Designing a minibinder against gluconokinase

The target is gluconokinase from Gluconobacter oxydans: MTEHETQMGLKPRFLVVMGVSGTGKTTVATGLATRLGWHFQEGDALHPPANVEKMSTGQPLTDADRAPWLALCHDWLREQVKAGHGAVLTCSALKRSYREQLRGDDLPIEFVHIDTSTGELADRLQRREGHFMPASLLPSQLATLEVPGDDEPVIRVSGEKHPDVVLEELIRHFQAED

The starting binder: SERERKEKAAKGFEKLLDEALAQGKISQKAYDEFIRDLEDIFDDEDFFELLFLLFRLFQEALAQ

The two are predicted to dock like this:
Amino acid sequence: MTEHETQMGLKPRFLVVMGVSGTGKTTVATGLATRLGWHFQEGDALHPPANVEKMSTGQPLTDADRAPWLALCHDWLREQVKAGHGAVLTCSALKRSYREQLRGDDLPIEFVHIDTSTGELADRLQRREGHFMPASLLPSQLATLEVPGDDEPVIRVSGEKHPDVVLEELIRHFQAED
Amino acid sequence: SERERKEKAAKGFEKLLDEALAQGKISQKAYDEFIRDLEDIFDDEDFFELLFLLFRLFQEALAQ
Repeated sequence: MTEHETQMGLKPRFLVVMGVSGTGKTTVATGLATRLGWHFQEGDALHPPANVEKMSTGQPLTDADRAPWLALCHDWLREQVKAGHGAVLTCSALKRSYREQLRGDDLPIEFVHIDTSTGELADRLQRREGHFMPASLLPSQLATLEVPGDDEPVIRVSGEKHPDVVLEELIRHFQAED
Repeated sequence: SERERKEKAAKGFEKLLDEALAQGKISQKAYDEFIRDLEDIFDDEDFFELLFLLFRLFQEALAQ
């Protein structure tokens, strides 16, 4: 990274990088955090101990179990807004109700939707590694996804592009708004 | 540790699969596919959300 990129005077923003698994959410989020000096949190790591214990005994989580997890993600975002440093959280956030819980009533949260690609991209990801997401799971995530509406604070980026390209596009977008 | 948290949850699902296979509730083919999927998601950034989905798919397999 050059000194030019580290000296950008961007306003702090509070982002949730969302989308189906295997689209590079963590790579984009950590890239933003590193370049802009913003804080980073992997949302999946915030699952409360009760959820882990339930799964460890062979009990599935329910939608009701997501609510405490989303509340912890919301609390982290609230603390970041209060601190004012800028922040990026990763979370699939596939349903509108999950996104509403993450924002709450008045947090200035923006969603970065790494848009799902066609089945061709999913096939390439599966063939490449078999470790990003099994082909059997992708249809279920796509069926669950409620694409953010125009009434939501969303920035749409293509998951087909290399994460470095996505990162540069996001930075240019933020620069244009500042 | 986060790895230990993931391992606990994965073992819980694996035990559920073992029991279902032993009881004849799922085929060996279905068992092998679930185990492979469990191994594939272990290092994923969305592990717990994907495990949640595996639990759901398992319940659907039992309903057949």

All structures and outcomes here are computed predictions, and none has been tested by experiment.

1. Is the R5W, E49F variant likely to gain or lose affinity relative to the starting binder? Prediction: it is likely to lose a great deal. Originally, binder Arg5 hydrogen bonds to the backbone of target His47, while binder Glu49 forms a salt bridge with target Arg66 and a hydrogen bond with His47. With aromatic rings in place of both charges, the binder cannot be placed reliably. The lost polar links may be the cause, though either mutation could be responsible. The starting binder remains the working design.

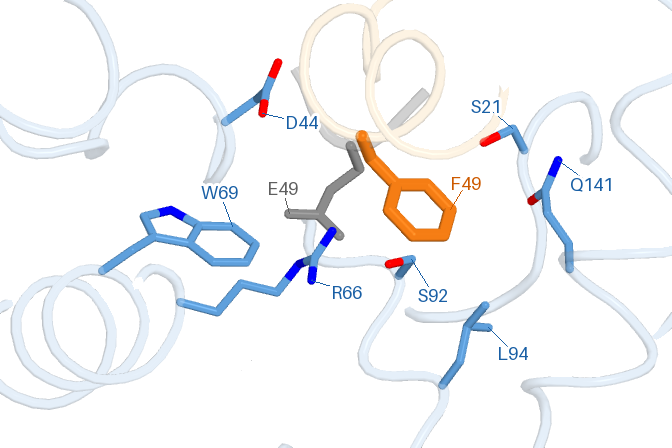
E49F with target Asp44, Arg66 and Trp69, showing the old side chain in gray, the new one in orange and target residues in blue. Only one of the repeated predictions is pictured each time, with dashes for its possible hydrogen bonds; the discussion ignores those that don't recur across predictions.

2. True or false: L50Q with F55Y strengthens binding? Prediction: false; modelled binding gets weaker. Binder Tyr55 keeps the phenylalanine's contacts and adds a hydrogen bond to the backbone of target Met55. Binder Gln50 still meets target Ser21 and Leu137 but loses Met133. A polar amide may suit that greasy patch less well than leucine, although this step does not separate the mutations. Neither is kept.

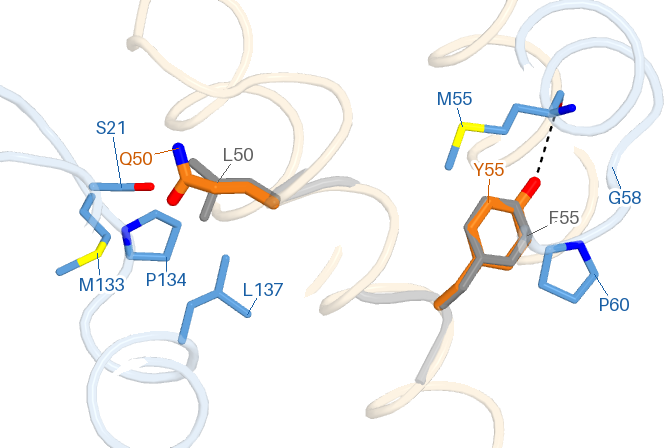
F55Y and L50Q with target Met55, Pro60, Met133 and Leu137.

3. Does the A9W, L53T variant bind more tightly than the working design? Prediction: no; binding is expected to be far weaker. Binder Ala9 rests against target Met55, whereas tryptophan also reaches His47, Pro48, Ala50 and Leu61. Binder Thr53 trades leucine's packing against target Leu137 and Ser140 for a hydrogen bond to Gln141, and binder Lys8 loses target Glu53 and Ser56. The new contacts apparently fail to repay those given up, and both mutations are dropped.

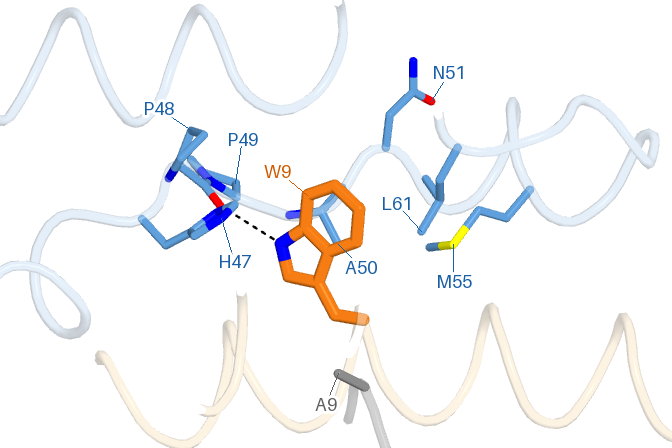
A9W among target His47, Pro48, Met55 and Leu61.

4. Is the binder worse after K8I and L54M? Prediction: yes, it is computed to bind worse. Binder Ile8 still touches target Ser56 but cannot make lysine's salt bridge to Glu53. Binder Met54 keeps the contact with target Leu137, while binder Leu50 loses its own. Either the missing polar group or the altered packing could be the cost, and the working design stands.

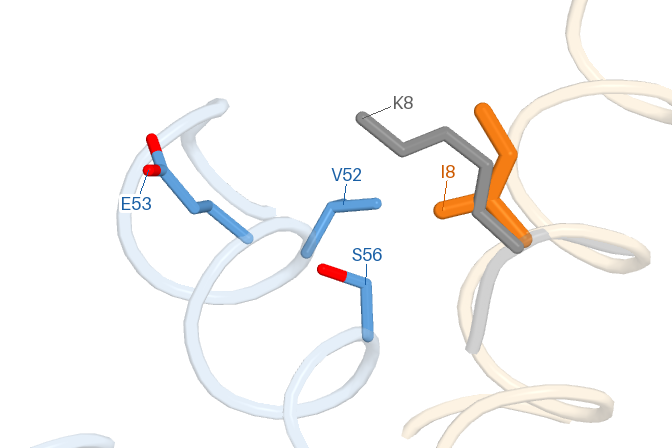
K8I beside target Val52, Glu53 and Ser56.

5. Does E2N with R56E improve binding, or is the pair a liability? Prediction: it improves modelled binding. Binder Asn2 lies against target Ala45, as the glutamate does. Binder Arg56 only grazes target Asp63 and Thr144, and Glu56 finds no lasting partner. These contacts do not explain the gain. Both mutations enter the working design.

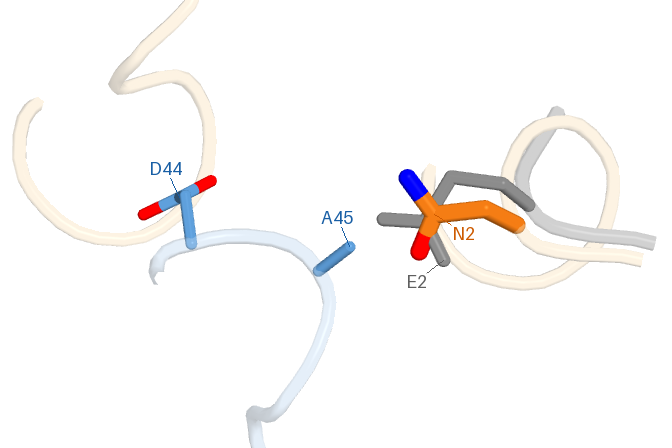
E2N beside target Asp44 and Ala45.

6. How does a binder carrying F48K and L54V compare with the working design? Prediction: it probably underperforms by a wide margin. Binder Phe48 nestles among target Asp44, His47, Val52 and Met55, and binder Leu54 touches target Leu137. The variant settles into no dependable position. Putting a charge where the ring packs is plausibly costly, though the shorter valine may contribute. Neither mutation is kept.

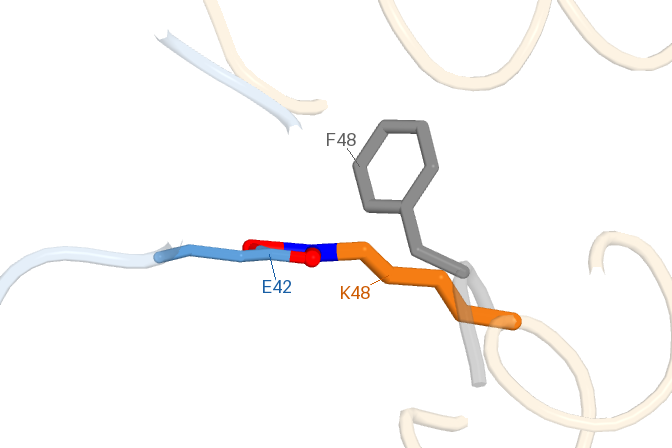
F48K with target Glu42, the old binder overlaid on the new pose.

7. Is the L16V, D37N variant likely to gain or lose affinity? Prediction: likely neither; affinity is expected to hold. Binder Val16 touches target Gly58 just as leucine does. Binder Asn37 stays against target Pro134 but lacks the aspartate's hydrogen bond to Ser136, and binder Lys8 loses its salt bridge to target Glu53. Neither link appears essential here. The working design is unchanged.

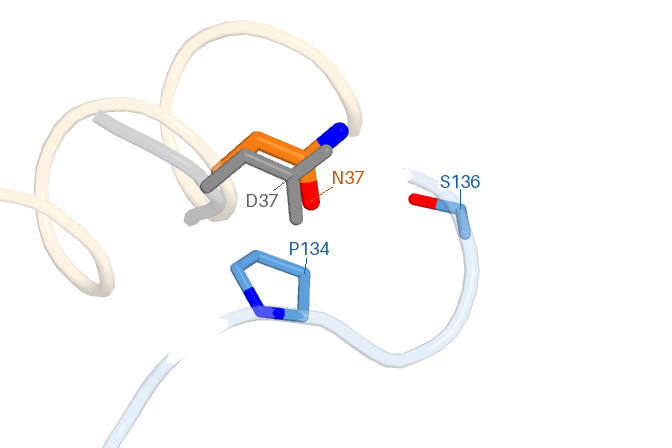
D37N beside target Pro134 and Ser136.

8. True or false: F52S with F55Q strengthens binding? Prediction: true, computed binding improves. Binder Phe52 lies against target Met55, Leu61, Thr62 and Arg66; serine instead touches Pro60 and Leu61 and hydrogen bonds to the Leu61 backbone. Binder Gln55 retains most of the old ring's contacts and bonds to the backbone of target Met55. This stretch of target seems to welcome polar partners for its main chain. Yet tyrosine makes the same Met55 bond in the weaker variant of step 2, so that bond guarantees nothing. Both mutations are carried forward and share the credit.

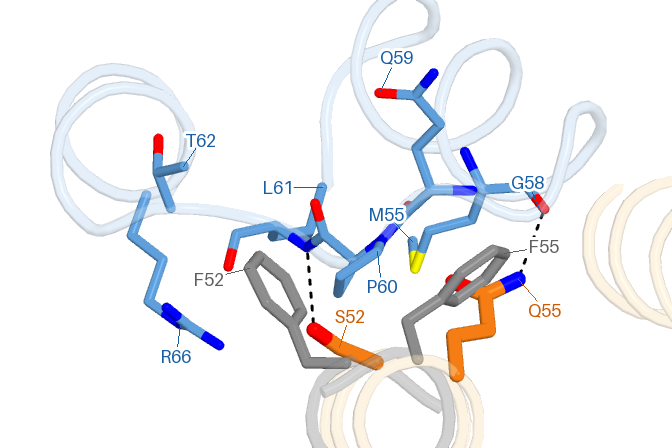
F52S and F55Q with target Met55, Pro60, Leu61 and Arg66.

9. Does L16V alone make the binder hold the target more tightly than the working design does? Prediction: yes, slightly more tightly, as modelled. The contact made by binder position 16 moves from target Gly58 to Thr57, and binder Phe13 now reaches Gly58. The smaller side chain may let the first helix settle against this loop. That shift is absent in step 7, where the surrounding sequence differs. L16V joins the working design.

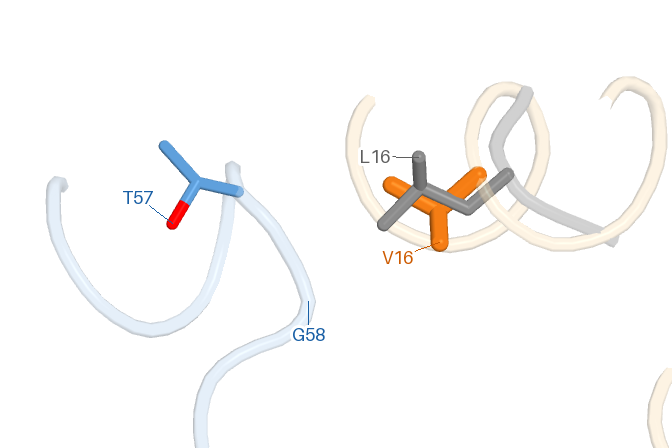
L16V beside target Thr57 and Gly58.

10. Is the binder worse after K8Y? Prediction: no, it is expected to bind about the same. Binder Lys8 forms a salt bridge with target Glu53; tyrosine hydrogen bonds to that residue and lies against both it and Ser56. A neutral bond with added packing seems a fair exchange for the charge pair. The working design keeps Lys8.

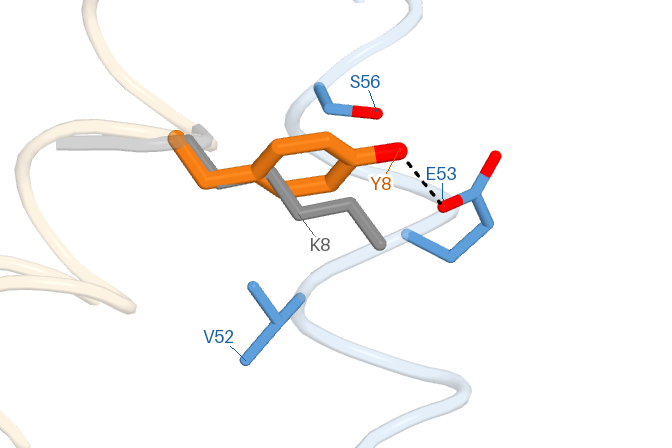
K8Y with target Val52, Glu53 and Ser56.

11. Does V16K improve binding, or is it a liability? Prediction: neither; its computed effect is neutral. Binder Lys16 touches target Thr57 as valine does. Lysine's hydrocarbon stem can presumably supply this modest contact while its charge stays in water. Val16 is retained.

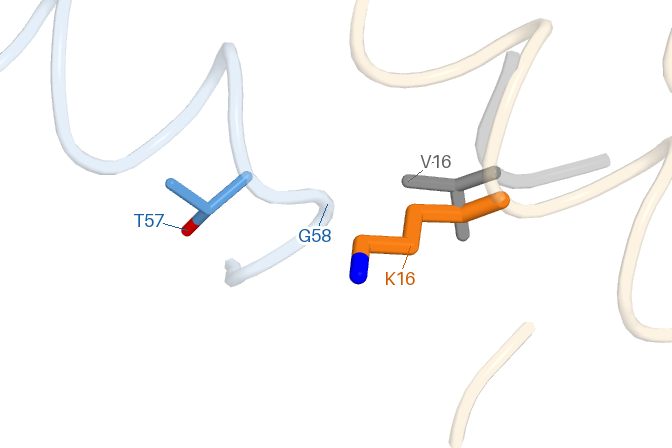
V16K beside target Thr57 and Gly58.

12. How does the G12Q variant compare with the working design? Prediction: it probably underperforms. Binder Gly12 scarcely reaches target Ser56, whereas glutamine presses against it and forms a hydrogen bond. Meanwhile, binder Arg5 loses target Val52, and binder Lys8 loses target Glu53. The added bulk may nudge the first helix from its seat, costing more than the new bond earns. Gly12 stays.

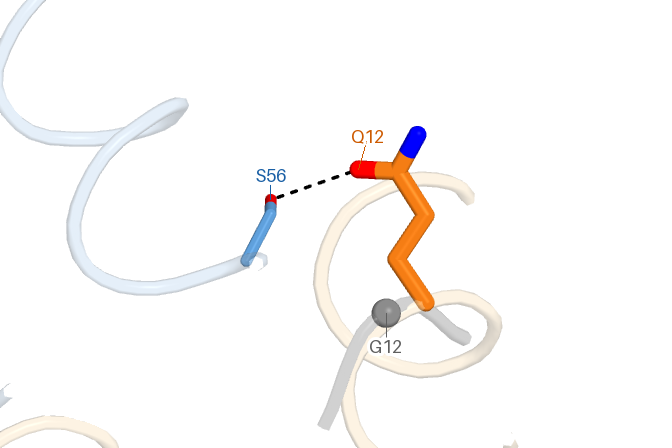
G12Q beside target Ser56.

13. Is the E45L variant likely to gain or lose affinity? Prediction: it is likely to lose heavily. Glu45, in a binder loop, forms a salt bridge with target Lys25 and hydrogen bonds to the Thr26 side chain and the backbone of both residues. Leucine can do none of this and merely brushes target Phe132. The binder shifts, and even its Asn2 and Arg5 lose contacts. Since the mutation comes alone, it points to this carboxylate as an anchor. Glu45 stays.

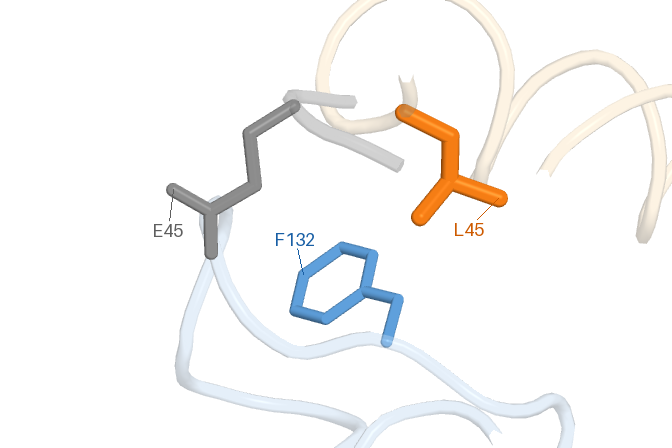
E45L with target Phe132, the old binder overlaid on the new pose.

14. True or false: E49Q with S52V strengthens binding? Prediction: false; modelled binding probably weakens, though this is uncertain. Binder Gln49 bonds to target Ser92 and Gln141, abandoning the glutamate's links to Asp44, His47, Arg66 and Trp69. Binder Val52 touches target Met55, Pro60 and Leu61 but has no hydroxyl for the Leu61 backbone. Either loss could matter, and neither mutation is kept.

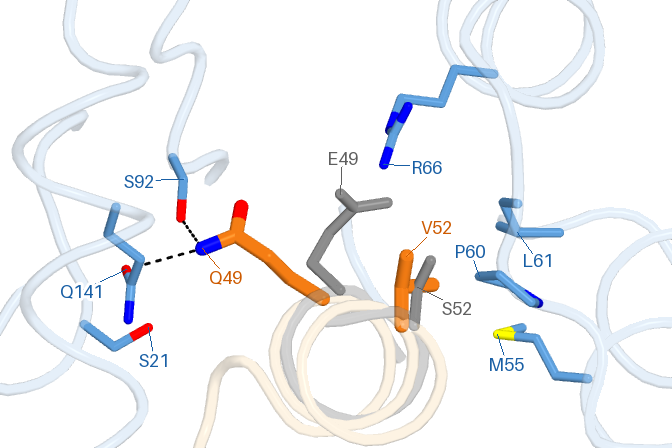
E49Q and S52V with target Leu61, Arg66, Ser92 and Gln141.

15. Does the D46L, E49D variant bind more tightly than the working design? Prediction: no; binding is expected to be weaker. Binder Leu46 stays against target Ser21 and Lys25 but forfeits the aspartate's hydrogen bond and salt bridge to them. Binder Asp49 keeps its charge yet bonds to target Ser92, perhaps being too short to reach Arg66. Binder Glu45 also loses its hydrogen bonds to target Lys25 and Thr26. The pair seems to unsettle the whole acidic cluster and is dropped.

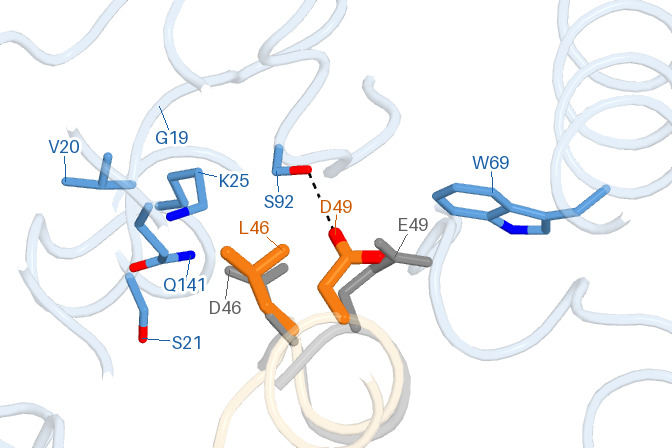
D46L and E49D with target Ser21, Lys25, Trp69 and Ser92.

The best design overall is the one from step 9, which carries E2N, L16V, F52S, F55Q and R56E. Its interface is modelled with confidence, and it is predicted to bind far better than the starting binder.

Its sequence: SNRERKEKAAKGFEKVLDEALAQGKISQKAYDEFIRDLEDIFDDEDFFELLSLLQELFQEALAQ

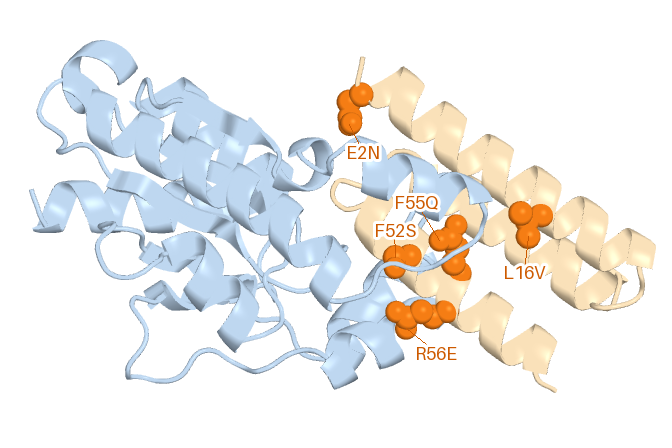
The final complex, with the target pale blue, the binder pale orange and side chains that differ from the start as orange spheres.

What, then, does this target want? The predictions favor an acidic cluster where the binder's loop enters its third helix. The clearest case is Glu45, facing target Lys25 and Thr26. Paired mutations also support Asp46, facing target Ser21 and Lys25, and Glu49, with the charge and length to meet target Arg66.

Along that helix, the predictions favor hydrophobic side chains: Phe48 against target Val52 and Met55, and Leu50 and Leu53 around target Leu137. Farther on, they favor polar Ser52 and Gln55 together, bonding to the backbone of target Leu61 and Met55. All these preferences rest on paired mutations.

In the binder's first helix, the favored designs keep Arg5 by the backbone of target His47 and small residues at positions 9 and 12. Position 8 accepts lysine or tyrosine, and position 16 valine or lysine. The predictions argue against making the acidic cluster greasy, putting polar or charged groups at the hydrophobic positions, and adding bulk that wins a local contact while displacing its neighbours.